# Antibody substitutions against a KH domain-containing protein

Target, a KH domain-containing protein from the Patescibacteria group: MKDLLQFIIANITGSSDFEIDENREDSRVTYEVKTDPSIIGLVIGKEGKTIKNIRKILSVRATLEKVGVNISINPKEA

Starting antibody Fv, with heavy (HC) and light (LC) chains each numbered sequentially: VH: EVQLQQSGAELVKPGASVKLSCTASGFTITDKWMHWVKQRPEQGLEWIGRISADYGVTKYDPKFQGKATITADTSSNAAYLQLSSLTSEDTAVYFCARFYDDVIYWGQGTLVTVSS VL: DIVLTQSPASLAVSLGQRATISCRASESLSFEGITLLHWYQQKPGQPPKLLIYRASRLASGIPTRFSGSGSRTDFTLTINPVEADDVATYYCQQTMSDLFAFGGGTKLEIK

Predicted complex (target, then binder):
Amino acid sequence: MKDLLQFIIANITGSSDFEIDENREDSRVTYEVKTDPSIIGLVIGKEGKTIKNIRKILSVRATLEKVGVNISINPKEA
Amino acid sequence: EVQLQQSGAELVKPGASVKLSCTASGFTITDKWMHWVKQRPEQGLEWIGRISADYGVTKYDPKFQGKATITADTSSNAAYLQLSSLTSEDTAVYFCARFYDDVIYWGQGTLVTVSS
Amino acid sequence: DIVLTQSPASLAVSLGQRATISCRASESLSFEGITLLHWYQQKPGQPPKLLIYRASRLASGIPTRFSGSGSRTDFTLTINPVEADDVATYYCQQTMSDLFAFGGGTKLEIK
């Protein structure tokens, strides 16, 4: 799932300036995406449409792996 | 130390083109998006657009489509702004910038004067 | 495009008093605890200087008499108390859209 999320974000933003932290528990995986503040709006999209679609894609994969998935987006700090 | 050094002032004729440079030190331009901002005399700030040097991706405000072309050269660690078909409306100071959450680096600005 | 409307266009404030500058966005700049509205100070002949990022966070080296508040579409920059060094033009900026935008600016003077 992490590699899929990384591929999607890189292609949406045209940038490698982001980090993905994974925190995996028994039945839940949480991804924290930290992006350059100048591109975070591309990941979110108008009215959150882009990030909502990303979550749907990852949710399908997470169902196949029998885990819950949570994705948070934050600006990278300096 | 991060610095953005811009090329010197330009005096150009209407209808000509000009290419402004912004050389980065203290970081590699493939690591960050580079932005350009216009400010006409006694006027506000206008965002022109940005470039990702590593992906070669640009985005422009619609007002600058066809007017501005943003490029980058990784070997010289520089970003460029080309302005075409110059008119008096293009007389302004042009800033390059690297935007980051709690720290923003600006170049010193380049004055472009379009005179007939 | 997200349009930013600043008000007032200019204001005059006595030294030691409070200055309040407003910025209104045509669409929400907030999503899930992230607000992408920033404030800049610009003095003549200088590039802009970041004051406040993400609506309310003070940039490094900026005095605590500068503060920001608001969410979604309505934002405020407050300078309290106003000092002589604060004579400048102030801009809001949004980075929620892939098309960045600045407000029209607010010129602060001492009366």

All structures and binding effects here were computed, and experiments would be needed to confirm them.

## Around target D17, G14 and I40

The first design, HC K32L/LC T95S, was a far poorer predicted binder than the starting antibody. HC K32 had formed a salt bridge with target D17, while LC T95 only grazed target P37. The new complex could not be modelled reliably. Losing the charge pair was a plausible cause, though neither substitution was tried alone.

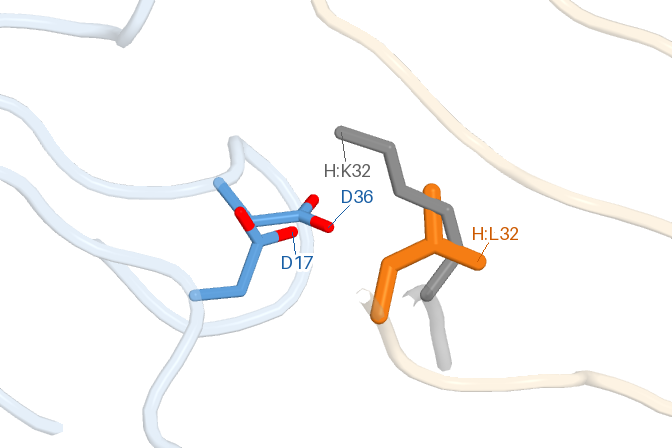
HC K32L near target D17 and D36, with the old side chain gray, the new one orange and target residues blue. The close-ups each come from a single predicted structure, whose polar contacts are dashed; the text goes by what most predictions agree on, which may be fewer bonds.

HC Y55F/LC T95L left predicted binding about level with the parent, still the starting antibody. Without its hydroxyl, the ring at HC 55 stayed against target G14 and S15 and traded S16 for A10. LC L95 only brushed the target. The hydroxyl seemed dispensable, but neither substitution was kept.

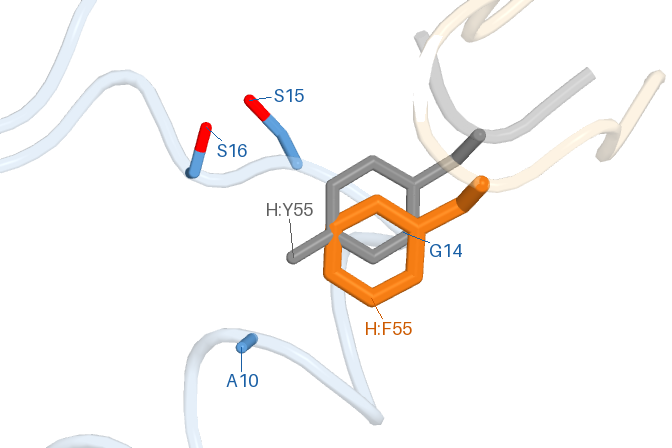
HC Y55F beside target A10, G14, S15 and S16.

With LC E27F/L36P, the antibody became a much poorer predicted binder. LC E27 had lain just within reach of target K46, and LC L36 had rested on target I40. No trustworthy pose emerged. Proline may have distorted CDR-L1, and phenylalanine removed a charge complementary to the target lysine.

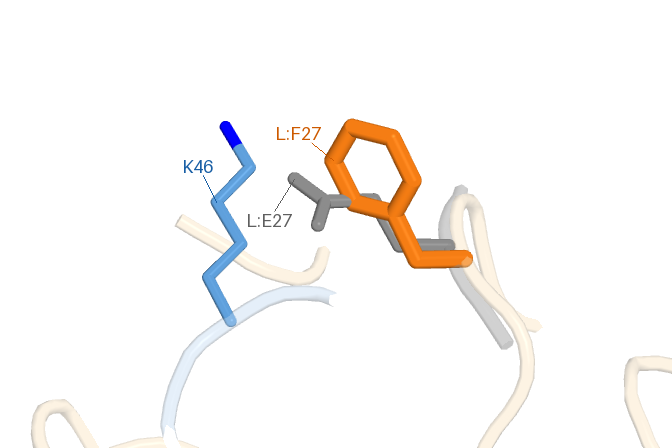
LC E27F near target K46.

HC Y55Q/LC L36V also gave a poorer predicted binder. Flexible, polar glutamine replaced the ring lying along target G14 to S16, and valine shortened the side chain that reached target I40. Either could have weakened the packing, but the pose was too uncertain to tell.

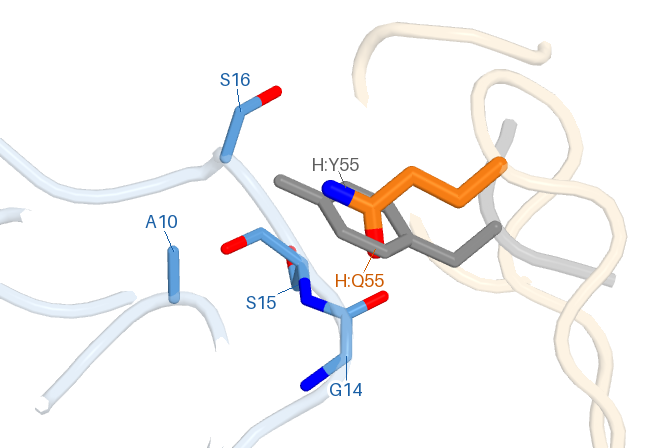
HC Y55Q with target A10, G14, S15 and S16.

## The heavy chain facing target S16 to L42

HC H35S/D54N was neither a better nor a poorer predicted binder. HC 54 lost its hydrogen bond to target S16, and HC 35 its faint touch on target S38. Meanwhile HC W33 gained a hydrogen bond to the target T13 backbone, perhaps in compensation. The parent stayed.

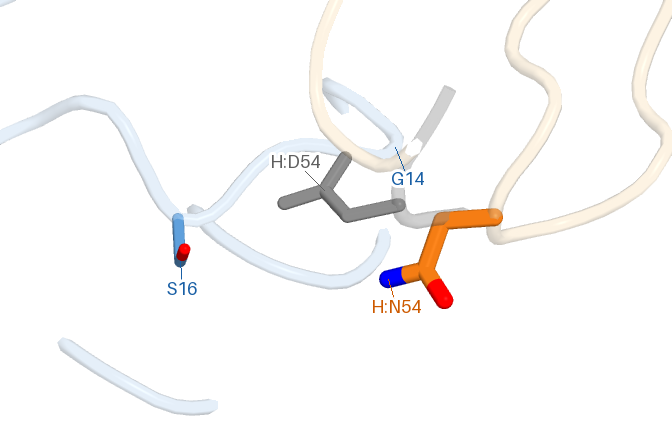
HC D54N near target G14 and S16.

Next came HC D31Y/F99D, a far poorer predicted binder. The original residues had only skimmed target D17 and D36, respectively, and the new design had no dependable pose. Aspartate at HC 99 may have been repelled by target D36, or the phenylalanine may have been supporting CDR-H3.

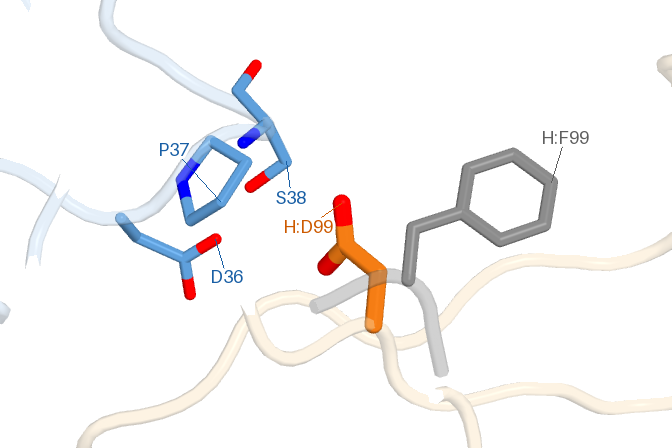
HC F99D near target D36, P37 and S38.

The HC R50E/LC L36G design was a poorer predicted binder too, and was dropped. It reversed a charge at the fringe of target L42 and removed the side chain that had met target I40. Its placement was uncertain, but the lost hydrophobic contact offered one explanation.

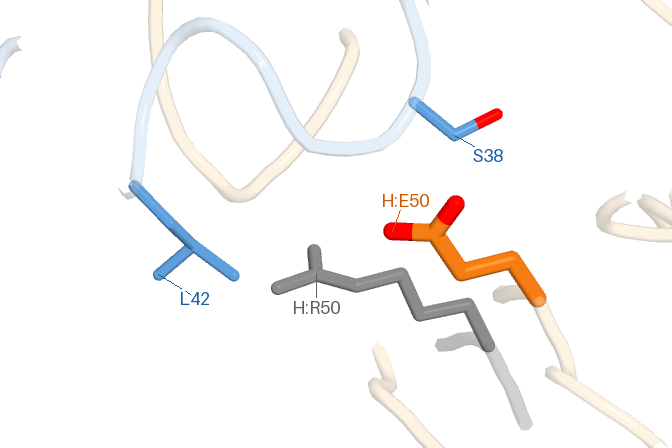
HC R50E near target S38 and L42.

## CDR-L3 and the heavy-chain loops

HC Y55F/LC M96F was a better predicted binder and became the parent. HC F55 again lay against target A10, G14 and S15. Where LC M96 had only grazed target G41 and I44, phenylalanine settled against I44, a good match of rigid ring and hydrophobic side chain. HC K32 also gained a salt bridge to target D36. The earlier neutral design containing HC Y55F pointed toward LC F96 as the cause, without isolating it.

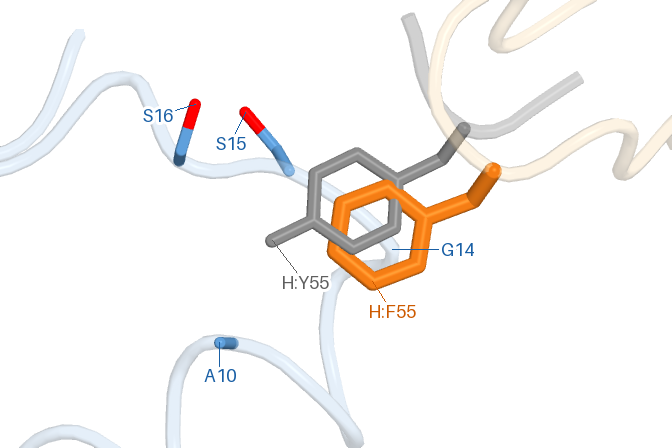
HC Y55F alongside target A10, G14, S15 and S16.

LC D98S alone made no appreciable difference to predicted binding and was set aside. Aspartate had leaned against target L42, which the smaller serine scarcely reached. A charged group is a poor partner for leucine, so little may have been lost.

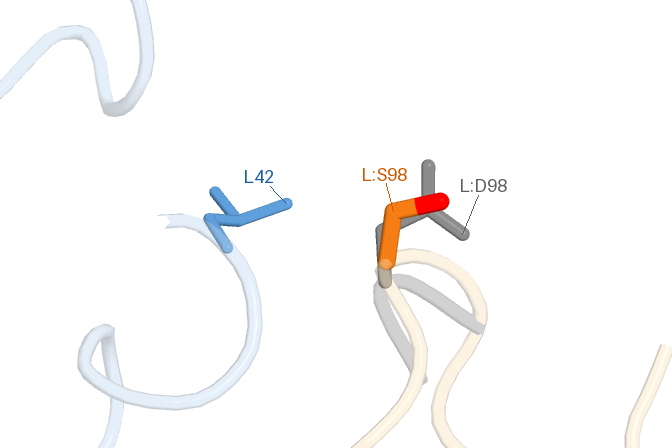
LC D98S beside target L42.

Combined as HC I104T/LC D98S, it yielded a better predicted binder, and both substitutions were carried forward. LC S98 again hardly reached target L42, and HC 104 had no lasting target contact before or after. Elsewhere, HC W33 and H35 gained hydrogen bonds to target S15 and S38, respectively, while HC K32 lost its bridge to target D36. Since LC D98S alone had been neutral, HC T104 apparently mattered, perhaps by adjusting the base of CDR-H3.

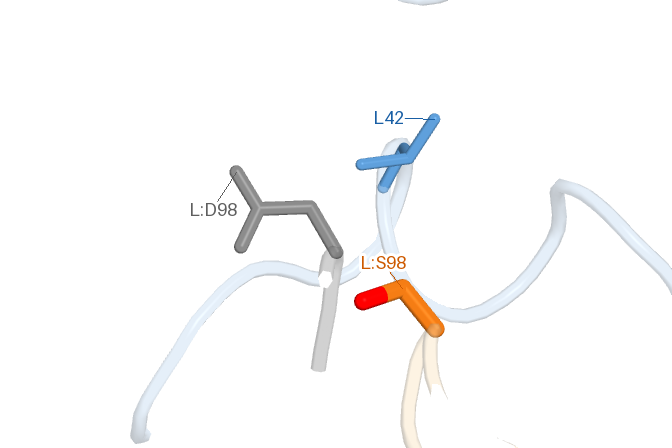
LC D98S and target L42.

HC H35N/LC T95I matched this parent as a predicted binder and was not retained. Isoleucine at LC 95 made firmer contact with target P37, but asparagine at HC 35 lost the hydrogen bond to target S38. The gain and loss may have cancelled.

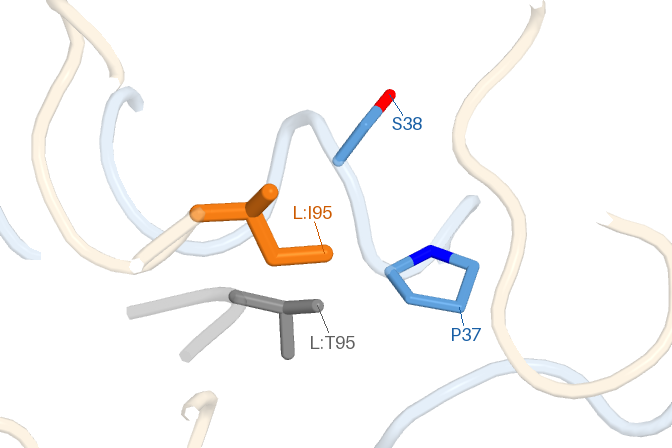
LC T95I near target P37 and S38.

## HC 33, HC 100 and their neighbours

HC W33Y/A53V produced a better predicted binder and took over as parent. Tryptophan had spread across target S15, D36, S38 and I39, hydrogen bonding to S15. Tyrosine kept I39 and bonded to the target T13 backbone instead, while HC Y100 settled against target D36 and P37. The smaller ring may have let the loops seat better, although HC V53, without steady target contact, could have helped indirectly.

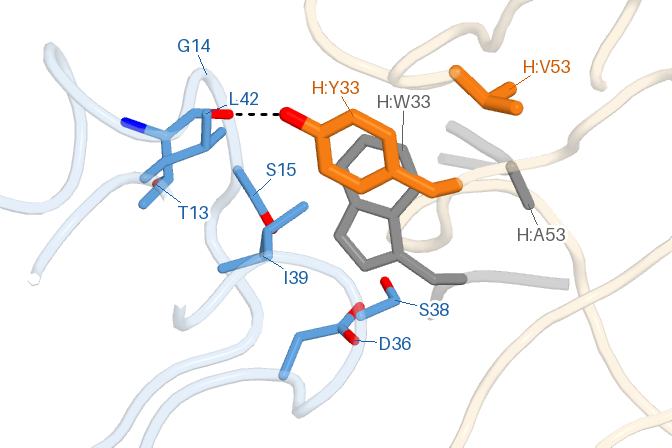
HC W33Y/A53V with target T13, G14, S15, D36, S38, I39 and L42.

HC Y33R/D54E was a far poorer predicted binder. Arginine formed salt bridges with target D17 and D36 and hydrogen bonds with S15 and S38, and HC E54 preserved the bond to target S16. The backbone bonds from HC 33 to target T13 and from HC S52 to target G14 disappeared, however. The cost of burying a flexible, charged side chain may have outweighed its new partners.

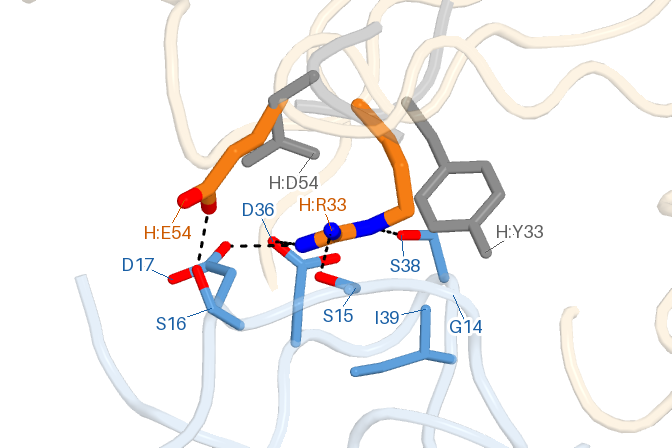
HC Y33R/D54E among target G14 to D17, D36, S38 and I39.

A much poorer predicted binder also resulted from HC H35T/Y100I. HC Y100 had hydrogen bonded to target D17 and covered D36, P37 and A78, whereas isoleucine only brushed the last two. HC T35 lost a marginal contact with target S38. New salt bridges from HC K32 and R98 evidently did not compensate.

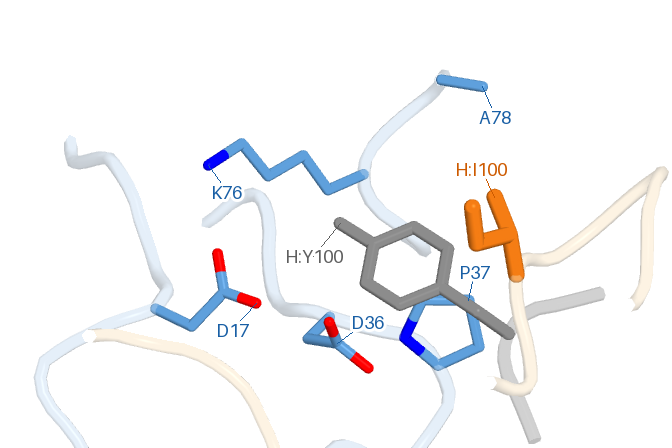
HC Y100I near target D17, D36, P37 and A78.

HC F55L/Y100L was likewise a far poorer predicted binder. Leucine at HC 55 held target G14 but lost S15, and leucine at HC 100 retained only target A78. Both designs lacking HC Y100 thus suggested that an aliphatic side chain could not replace its broad ring and hydroxyl, though each carried a second substitution.

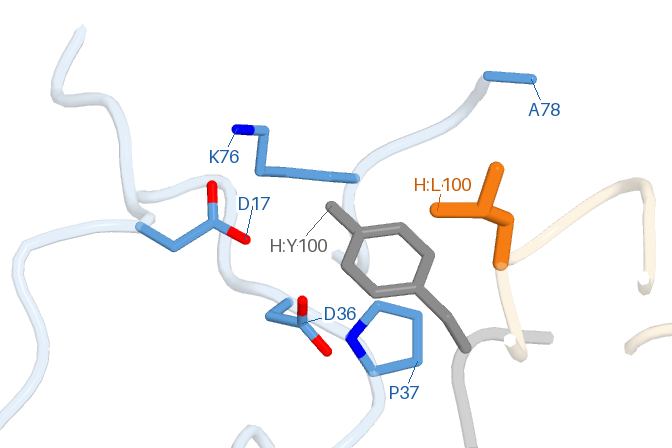
HC Y100L near target D17, D36, P37 and A78.

HC Y33V/V57I made a poorer predicted binder, leaving the parent in place. HC V33 gave up target T13 and I39 for D17 and D36, with a backbone hydrogen bond to D17. HC I57 newly reached target G14, but HC Y100 slipped off target D36 and P37. As with arginine, removing the ring at HC 33 seemed to unsettle neighbouring contacts.

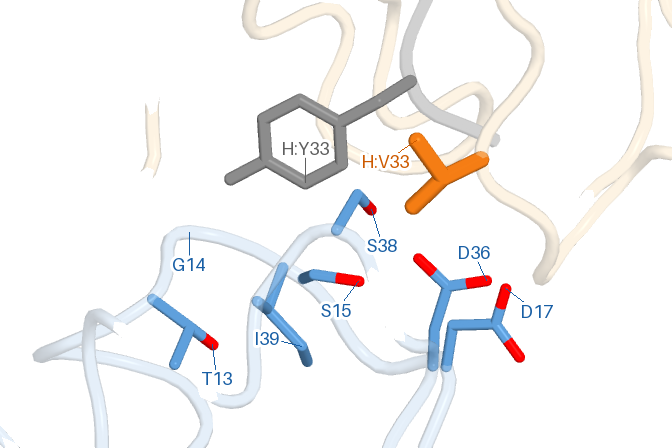
HC Y33V with target T13, D17, D36 and I39.

## The light-chain rim

LC R57N was a better predicted binder and was adopted. Neither residue at this CDR-L2 position made steady contact with the target, although HC K32 regained its salt bridge with target D17. Removing a positive charge may have helped at long range, but the contacts did not explain the improvement.

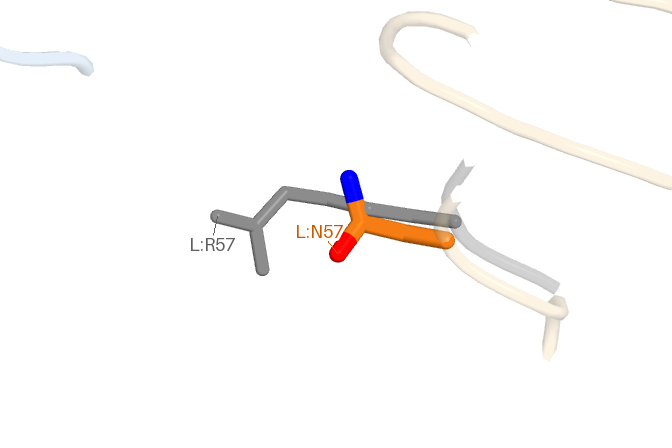
LC R57N, with no target residue close enough to be drawn.

LC E27K gave a poorer predicted binder and was discarded. Glutamate had only just reached target K46, and lysine put a like charge beside it. The bridge from HC K32 to target D17 also vanished. Repulsion was the likely cause, suggesting that charge mattered even at the edge of the interface.

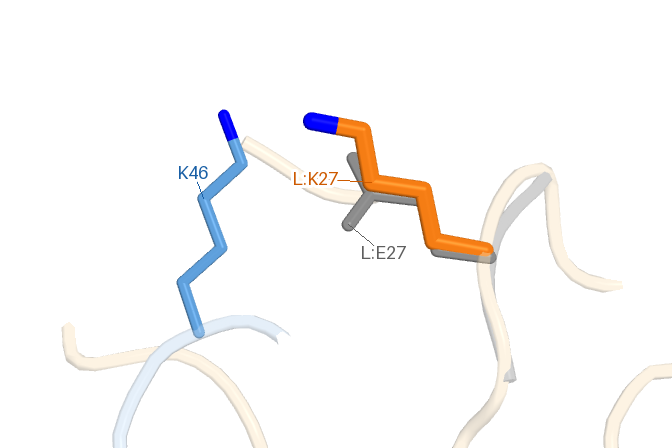
LC E27K next to target K46.

## What the predictions favor

The best design carried HC W33Y/A53V/Y55F/I104T and LC R57N/M96F/D98S. It was a far better predicted binder than the starting antibody, with a confidently modelled interface.

Its sequence: VH: EVQLQQSGAELVKPGASVKLSCTASGFTITDKYMHWVKQRPEQGLEWIGRISVDFGVTKYDPKFQGKATITADTSSNAAYLQLSSLTSEDTAVYFCARFYDDVTYWGQGTLVTVSS VL: DIVLTQSPASLAVSLGQRATISCRASESLSFEGITLLHWYQQKPGQPPKLLIYRASNLASGIPTRFSGSGSRTDFTLTINPVEADDVATYYCQQTFSSLFAFGGGTKLEIK

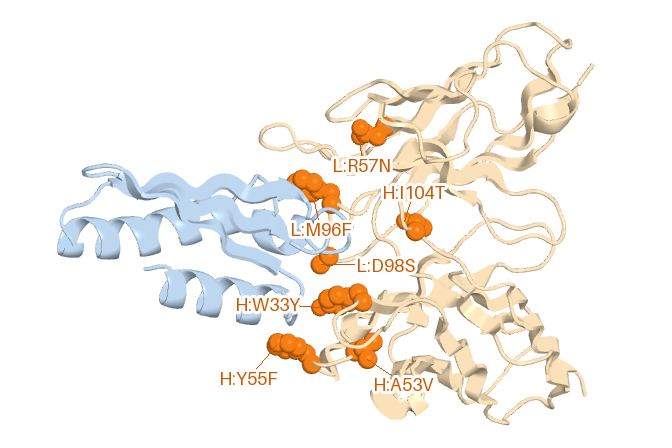
The final complex, with the target pale blue, the binder pale orange and side chains that differ from the start as orange spheres.

On the heavy chain, the predictions favored aromatic side chains. HC Y33 met target I39 and the T13 backbone, HC F55 lay along target G14 to S16, and HC Y100 covered target D36, P37 and A78 while bonding to D17. On the light chain, hydrophobic residues suited the target's helices: LC F31, I34 and F96 gathered around target I44, and LC L36 met target I40. Complementary charges flanked this packing, with HC K32 at target D17 and LC E32 at target R55.

The predictions argued against lysine at LC 27, facing target K46. From paired substitutions, they also cautioned against losing the rings at HC 33, 55 and 100, shrinking LC L36, removing the charge at HC 32 or placing an acid at HC 99. Extra salt bridges did not rescue designs that had lost an aromatic contact.